# Shaping a minibinder against thiamine-phosphate pyrophosphorylase

The target, thiamine-phosphate pyrophosphorylase from Pseudomonadota: MRARHPDRWLMTDERQGEALWRALERLPRGGGIVFRHHATPTPERARLFARVAAVARRRGLVLVRAGAPRFRGERGRHGRRGPGLVTWPAHTRREAIAGFRAGATLVFVSPVFATRSHPGARALGPLRAAAIARGLPVAAIALGGVDERRYHRRLRALGFAGYAAIDAWGRPTG

The starting binder, 81 residues long: DDDDDEEERAAAREQGADILELLRERGPFSPGELAEIREKIEKMAQNPELFFRLLQAVVAWLASGFSEEGLRAVMRLLSQV

Backbone model:
């Protein structure tokens, strides 16, 4: 699969609550979703996934799943090998190489900037983040404290193919 | 238009600051040398093609594990201004 990849990604999280639905409507058409919700029990997780998949179908969004089990409507998976699109989280170059070897075509490099999700975790900064996937035949997606402004000002010229966010898509404008 | 020009200038300033901070952290430079490097980076930011080459050299230096060869490539570009 050498087709264009989504360049704007939503990472889902239970803490989003109703902001999830606002985020799904703000993501550009052709955008991507990494469905996570690991703490949600499987029956409820499946129902939530089905609702997200319906929005993804309507809006032309690419939906991938983190974790298990598989759900109807996913286009691929995050952090696991398998059929369809493989995306991969990486904080280090070793992890990015492991993702490439596992069949990933997209590597989500994180955290680029400090985030409230992981206070105290060391941010990579733009230059170190750009180096993580350099030279690998993968597209690099920046994650961690990234929004549209930061992407354009700090990241685009460094060779990132796009960015992913948990909160930026659901944040009130203003 | 004017908004695009401001965005480009702001991006170059932020990228230049990122480069300078990395050189401060990992390079063998005195504060006086860093002041000179800052001025060179600011001059290079006025030439988009040259600045893009600087960005790529800095990322390559990082990716090499901060190799001496990588730093020399960065410094060669800075010497062009």
């Amino acid at each position: 699969m050498r087709a264009r990849h989504p360049d704007r990604w939503l990472m889902t999280d239970e803490r989003q609550g109703e902001a999830l639905w606002r985020a799904l409507e703000r993501l550009p058409r052709g955008g991507g979703i990494v469905f996570r919700h690991h703490a949600t029990p499987t029956p409820e997780r499946a129902r939530l996934f089905a609702r997200v998949a319906a929005v993804a179908r309507r809006r032309g969004l690419v939906l991938v799943r983190a974790g298990a089990p598989r759900f109807r409507g996913e286009r691929g998976r995050h952090g696991r090998r398998g059929p369809g699109l493989v995306t991969w989280p990486a904080h280090t170059r070793r992890e990015a190489i492991a993702g490439f070897r596992a069949g990933a075509t997209l590597v989500f490099v994180s955290p680029v900037f400090a985030t409230r999700s992981h206070p105290g975790a060391r941010a990579l900064g733009p230059l170190r983040a750009a180096a993580i996937a350099r030279g690998l035949p993968v597209a690099a997606i920046a994650l961690g404290g990234v929004d549209e402004r930061r992407y354009h000002r700090r990241l685009r010229a460094l060779g990132f193919a796009g960015y992913a966010a948990i909160d930026a898509w659901g944040r009130p404008t203003g | 238009d004017d908004d695009d020009d401001e965005e480009e200038r702001a991006a170059a300033r932020e990228q230049g600051a990122d480069i300078l901070e990395l050189l401060r952290e990992r390079g063998p430079f005195s504060p006086g040398e860093l002041a000179e490097i800052r001025e060179k980076i600011e001059k290079m930011a006025q030439n988009p093609e040259l600045f893009f080459r600087l960005l790529q050299a800095v990322v390559a230096w990082l990716a090499s594990g901060f190799s001496e060869e990588g730093l020399r490539a960065v410094m060669r570009l800075l010497s062009q201004v």

The site spans two largely helical stretches of the target, P126 to R134 and H152 to L158, where arginines lie among leucines and alanines. Helices 1 and 3 of the binder face it. Residues numbered above 100 belong to the target, and all others to the binder.

Nothing here has been tested at the bench: every structure and every effect on binding is a model's prediction. Each mutant is built on the best design so far, called the baseline, and compared with it.

## Helices 1 and 3 across the site

A10 and A11, on helix 1, both rest against the target's R153. What does A10E+A11Y do? By the model, the mutant is about as likely to bind, and the baseline stays. Y11 lies against R153 and R154 and hydrogen bonds to the R154 backbone, while E10 finds no steady partner. D4 and E7 gain salt bridges to R153, but E14 loses its bridge there and D18 lets go of L127 and R154, so gains and losses may cancel.

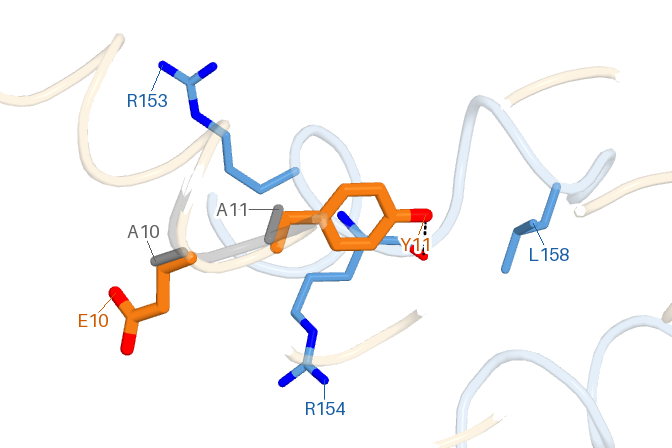
A10E+A11Y near R153, R154 and L158, with the old binder laid onto the new pose; old side chains are gray, new ones orange and target residues blue. Dashes in these pictures mark polar contacts in a single prediction; a bond that most other predictions lack is treated as absent in the text.

Q56, on helix 3, hydrogen bonds to R134. How does Q56V fare? The model makes it less likely to bind. V56 has no lasting target contact, probably because valine is shorter and its side chain cannot accept a hydrogen bond.

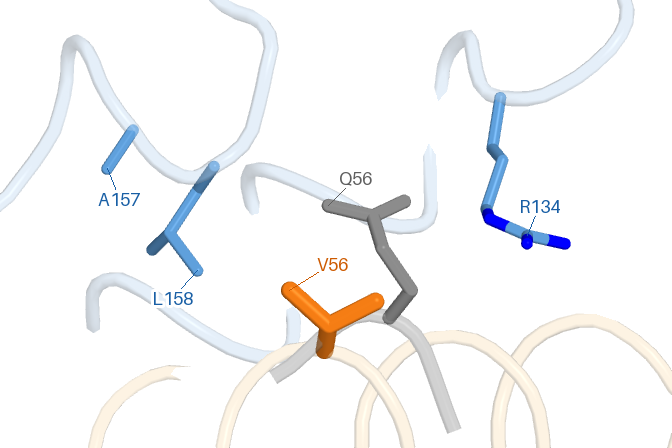
Q56V beside R134, A157 and L158.

A10 touches R153, E14 forms salt bridges with R149 and R153, L22 meets L127, and F52 grazes A157. What comes of A10N+E14H+L22R+F52G? It is far less likely to bind, by the model, which cannot place it reliably on the target. Removing an acid and adding an arginine plausibly suits this positive surface poorly, and glycine may loosen helix 3, but the causes cannot be separated.

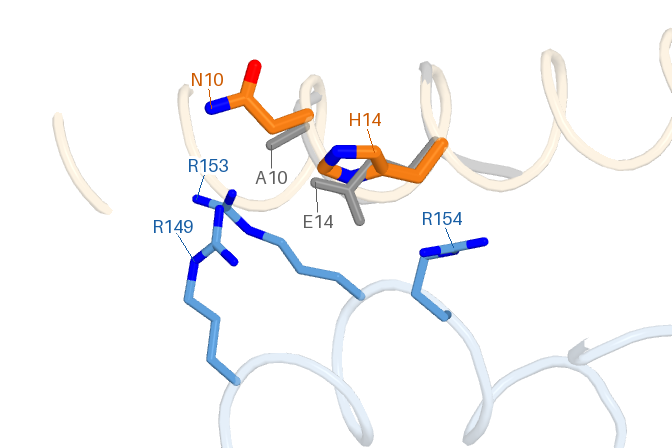
E14H and A10N near R149, R153 and R154, with the mutant laid onto the baseline's pose.

A10 sits against R153, and I19 only brushes L127. What happens when A10L+I19F enlarges both? Predicted binding becomes less likely. L10 still meets R153 and F19 still only brushes L127, so the contacts do not explain the drop.

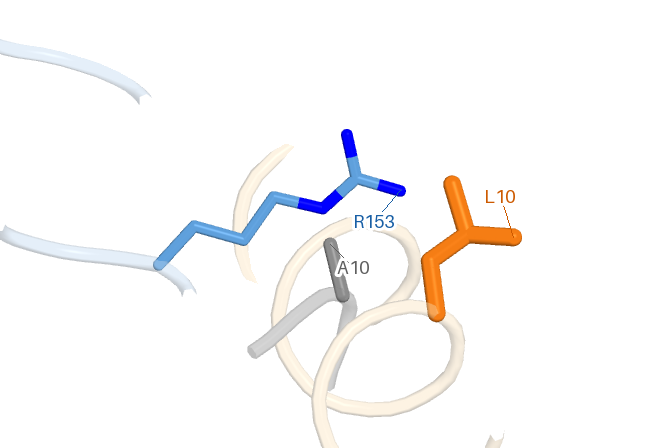
A10L beside R153.

E7 lightly touches H152 and R153, while L55 nestles against L158. Where does E7P+L55V lead? To a design that the model finds less likely to bind. V55 hardly reaches L158, and P7 only skims R153. Weaker hydrophobic packing could be responsible, as could proline's disturbance of helix 1.

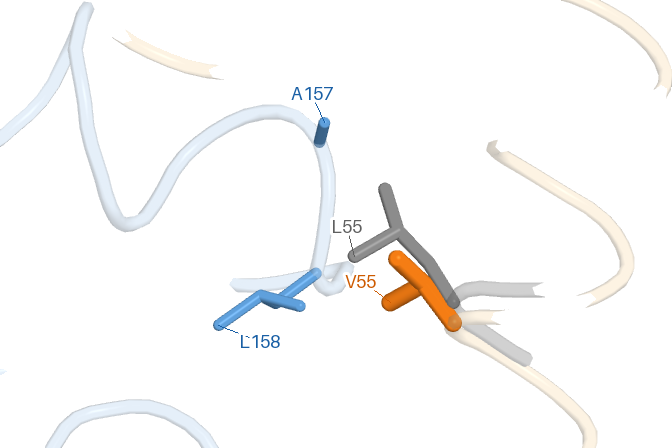
L55V next to A157 and L158.

L22 leans on L127. Does L22Y make a difference? The modelled chance of binding is essentially unchanged, and the substitution is set aside. Y22 takes over the contact, while D18 slips off L127 and E25 loses its salt bridge to R128. The ring appears to be tolerated without offering a net gain.

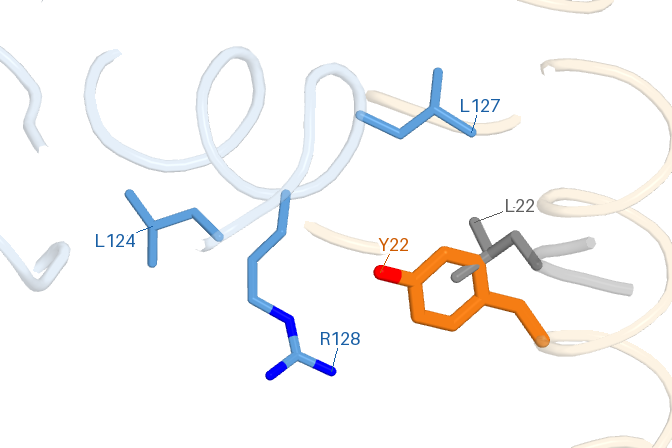
L22Y near L124, L127 and R128.

## R134 and the R153–R154 pair

A60, on helix 3, is just within reach of R134. What follows from A60E? This mutant is more likely to bind, by the model, and becomes the baseline. E60 lies along R134 and forms a salt bridge with it. Glutamate probably supplies both the length and the opposite charge that alanine lacks.

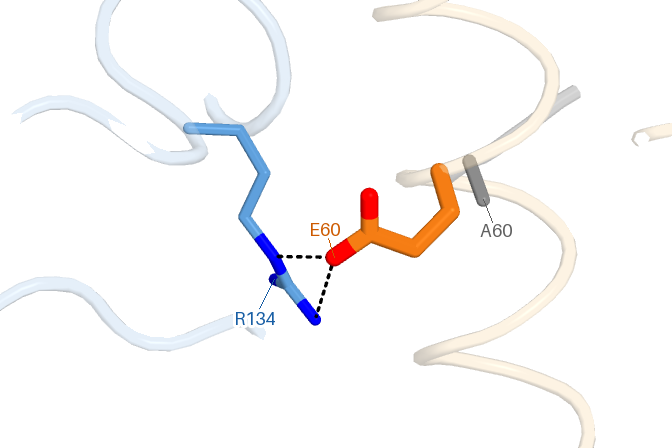
A60E beside R134.

A11 also sits against an arginine, R153. What does the same substitution do there, as A11E? The model rates it less likely to bind. E11 touches R154 without forming a salt bridge. F52 gains contact with A157, but E14 loses its bridge to R153 and its packing against R154, and D18 leaves L127. The added acid seems to unsettle its neighbours, so a nearby arginine is not reason enough to place a glutamate.

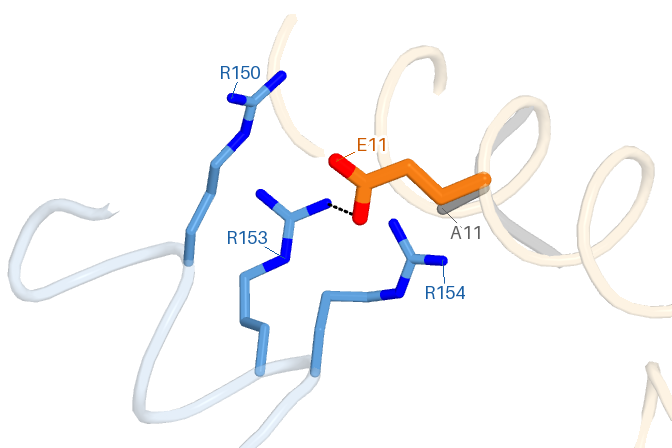
A11E near R150, R153 and R154, with the old binder laid onto the new pose.

V59 is tucked against A130, A131 and R134, and E60 pairs with R134. How does V59T+E60T turn out? Binding is far less likely in the prediction. Both threonines hydrogen bond to R134, but the nonpolar packing and the salt bridge are gone. Threonine has nearly the shape of valine, yet its hydroxyl is probably a poor match for a patch of alanines; the share of each substitution is unknown.

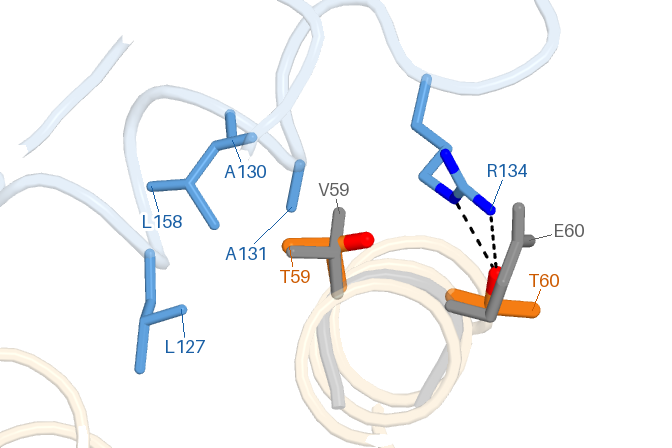
V59T+E60T among L127, A130, A131, R134 and L158.

With V59 in that same patch and E7 at the fringe of R149 and R153, what does E7D+V59F bring? The model judges it far less likely to bind. D7 bridges to R153, F59 spreads over L127, A130, R134 and L158, and D18 meets P126. However, V58 leaves L127, E60 stops lying along R134, and Q56 loses a hydrogen bond to the A157 backbone. The ring may prop helix 3 out of position, although it is not tested alone.

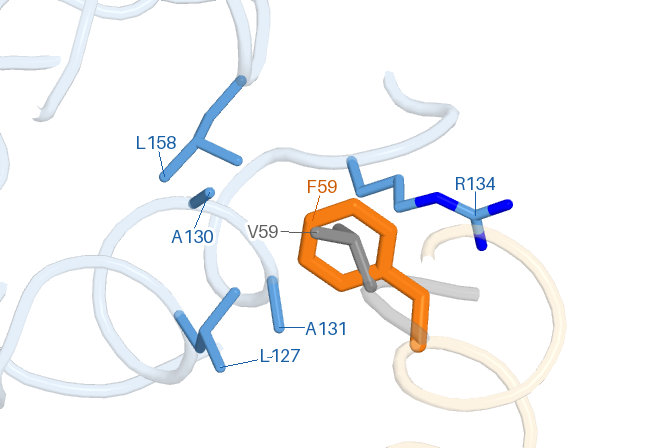
V59F among L127, A130, A131, R134 and L158.

In this baseline, E14 bridges to R153 and R154, while D18 bridges to R154 and touches L127. Can aromatic rings take their place in E14W+D18Y? By the model, the result is far less likely to bind, and no dependable bound arrangement emerges. Rings can stack on arginine, but these probably fail to replace the lost charge pairing, and may be too bulky.

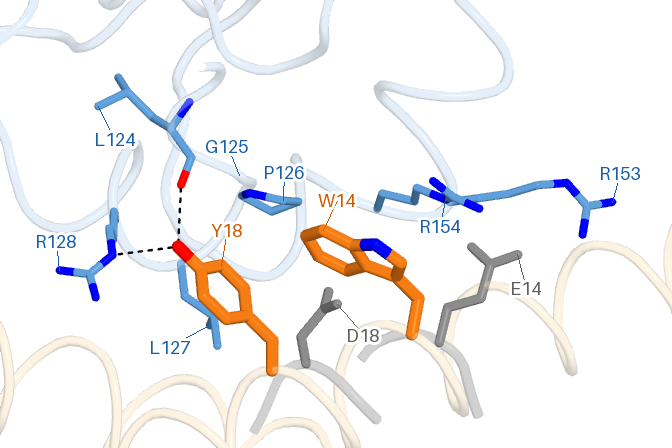
E14W+D18Y with the target's L124 to R128, R153 and R154.

## Around L127 and R128

L22 now only skims L127 and R128, whereas L62, on helix 3, presses on L127, R128 and A131. What is the effect of shrinking both with L22T+L62V? The pair is more likely to bind, according to the model, and is carried forward. T22 grazes L127, and V62 keeps R128 and A131. Elsewhere F66 reaches R128, E14 settles against R153, and Q15 hydrogen bonds to the R153 backbone. Smaller side chains may let the binder seat differently, though neither can be credited alone.

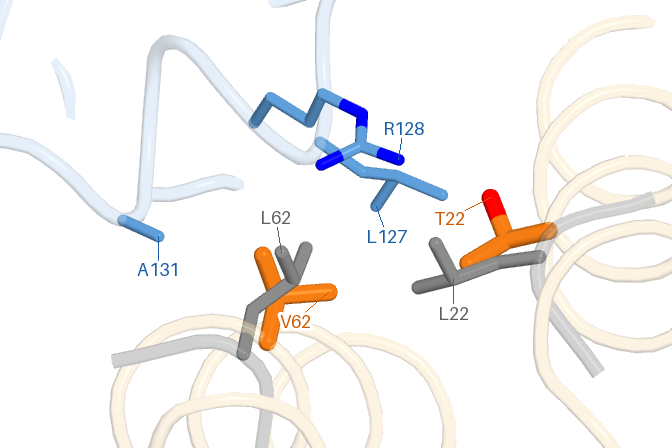
L22T+L62V around L127, R128 and A131.

R26, on helix 1, holds its positive charge close to the target's R128. What does R26Y change? The predicted likelihood of binding stays about level, so the baseline stands. Y26 lies against R128 and hydrogen bonds to it, but E25 and F66 lose their hold on R128, and D18 leaves L127. These losses may offset the relief from repulsion.

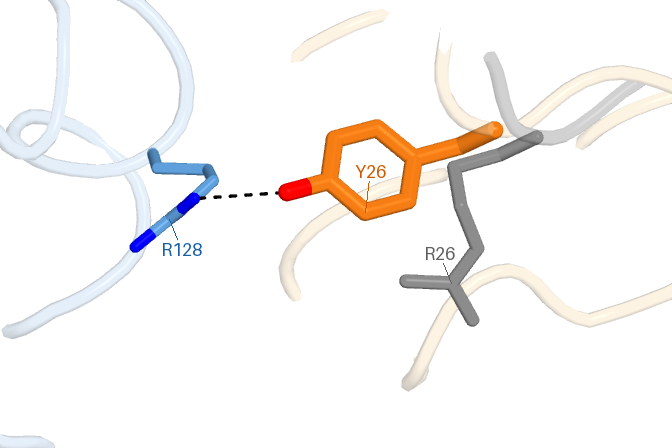
R26Y beside R128.

R26 is still near R128, and V62 touches R128 and A131. What about R26Y+V62L? Again the model finds binding neither more nor less likely, and the mutant is dropped. Y26 rests on R128, L62 meets L127 and R128, and I19, T22 and V59 close on L127, while the same E25, F66 and D18 contacts vanish. Since R26Y alone is also neutral, position 62 seems to accept either leucine or valine in this setting.

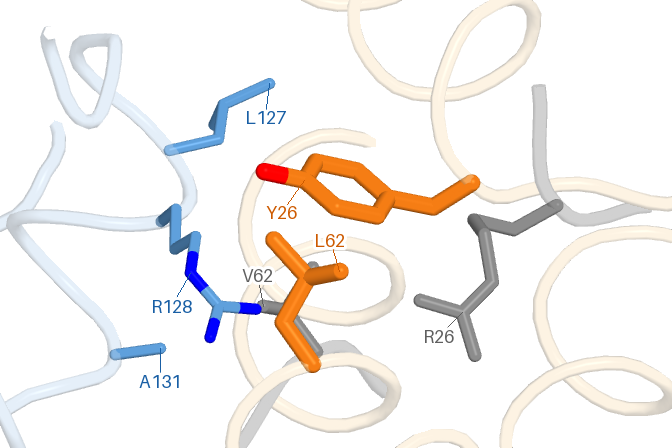
R26Y+V62L near L127, R128 and A131.

## Both ends of the site

A10 now grazes R153, A11 rests on it, R26 faces R128, and M44, on helix 2, has no steady target contact. How does A10I+A11S+R26Y+M44V compare? It is more likely to bind, by the model, and all four substitutions enter the baseline. I10 and S11 lie against R153, S11 hydrogen bonds to its backbone, and Y26 both touches and hydrogen bonds to R128. V44 stays clear of the target. E14's packing on R153, D18's on L127 and E25's bridge to R128 are lost. Because R26Y alone is neutral, the closer fit around R153 is a plausible source of the gain, though an indirect effect of V44 remains possible.

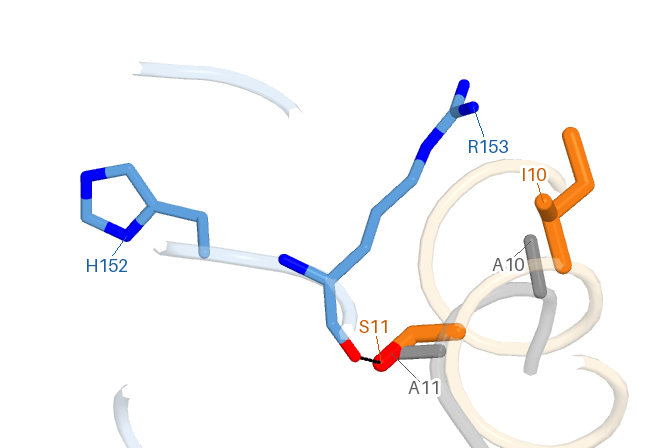
A10I and A11S next to H152 and R153.

I10 flanks R153, S11 and Q15 hydrogen bond to its backbone, and E14 bridges to its side chain. What results from I10V+S11Q+E14D+Q15L? The model considers this mutant less likely to bind. V10 and D14 keep their links to R153, Q11 bonds to the H152 backbone instead, and L15 meets R154 and L158. E7 comes away from R153, and F52 from A157. The new nonpolar contacts may not repay the lost polar grip on R153.

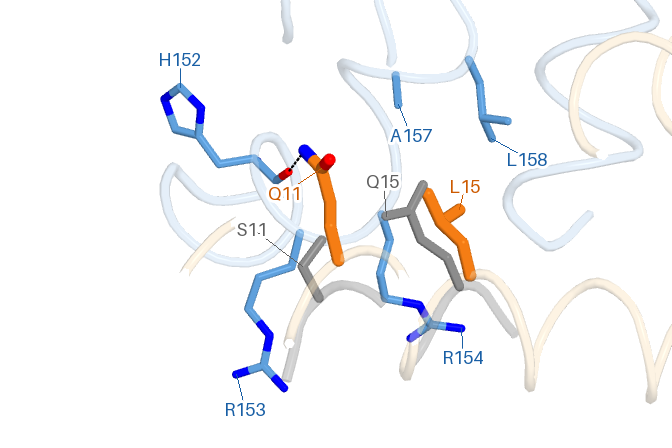
S11Q and Q15L near H152, R153, R154, A157 and L158.

I10 touches R153, V59 covers A130, A131 and R134, E60 pairs with R134, and V62 meets R128 and A131. What becomes of I10Y+V59L+E60K+V62E? Its modelled binding is far less likely, with no trustworthy placement on the target. Lysine would face R134 with a like charge, glutamate would sit by nonpolar A131, and the larger residues could crowd the interface. Any of these might contribute.

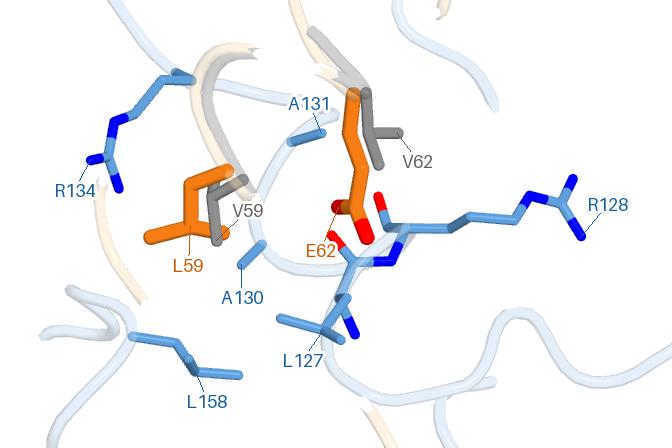
V59L and V62E near L127, R128, A130, A131, R134 and L158, with the mutant laid onto the baseline's pose.

Y26 lies against R128 and hydrogen bonds to it. What happens when Y26F removes the hydroxyl? By the model, binding is about equally likely, and tyrosine stays. F26 keeps the ring contact without the hydrogen bond, which suggests that this bond adds little.

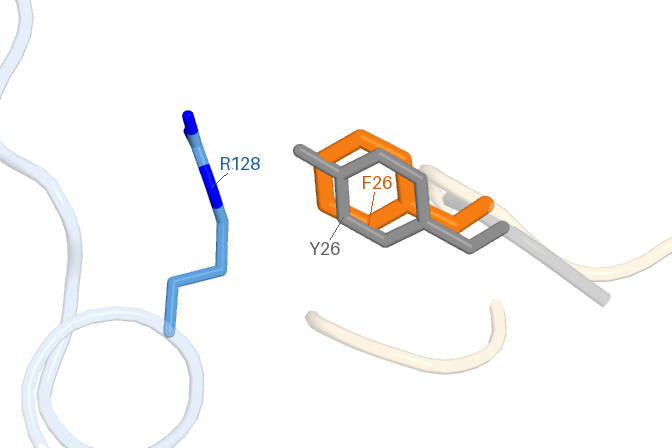
Y26F beside R128.

## The interface as a whole

The best design carries A10I+A11S+L22T+R26Y+M44V+A60E+L62V. By the model, it is far more likely to bind than the starting binder, and its interface is predicted with confidence.

Its sequence is: DDDDDEEERISAREQGADILETLREYGPFSPGELAEIREKIEKVAQNPELFFRLLQAVVEWVASGFSEEGLRAVMRLLSQV

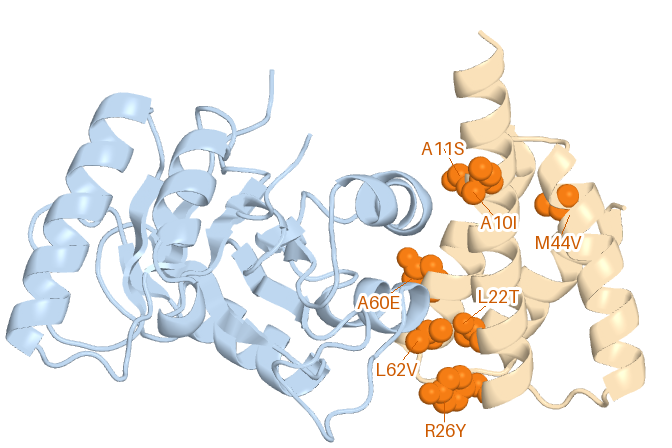
The final complex, with the target pale blue, the binder pale orange and side chains that differ from the start as orange spheres.

The predictions favor a compact nonpolar centre, bordered by acids and hydrogen-bonding groups that meet the target's arginines. On helix 3, that means valine at 59 against A130 and A131, V58 against L127, L55 against L158, and valine or leucine at 62. At R134, the clearest preferences, each shown by a single substitution, are glutamine over valine at 56 and glutamate over alanine at 60.

On helix 1, the predictions favor keeping the acids E7, E14 and D18 facing R153 and R154. I10 beside R153, with S11 and Q15 bonding to its backbone, completes the best arrangement, though their separate contributions are unresolved. Positions 22 and 26 are more permissive: the best design has threonine at 22, and arginine, tyrosine and phenylalanine perform similarly at 26.

The predictions argue against glutamate at 11 and, from combined substitutions only, against bulkier or polar residues at 59, aromatic replacements for E14 and D18, and added positive charge facing the arginines. They favor side chains that fit while leaving their neighbours' key contacts in place.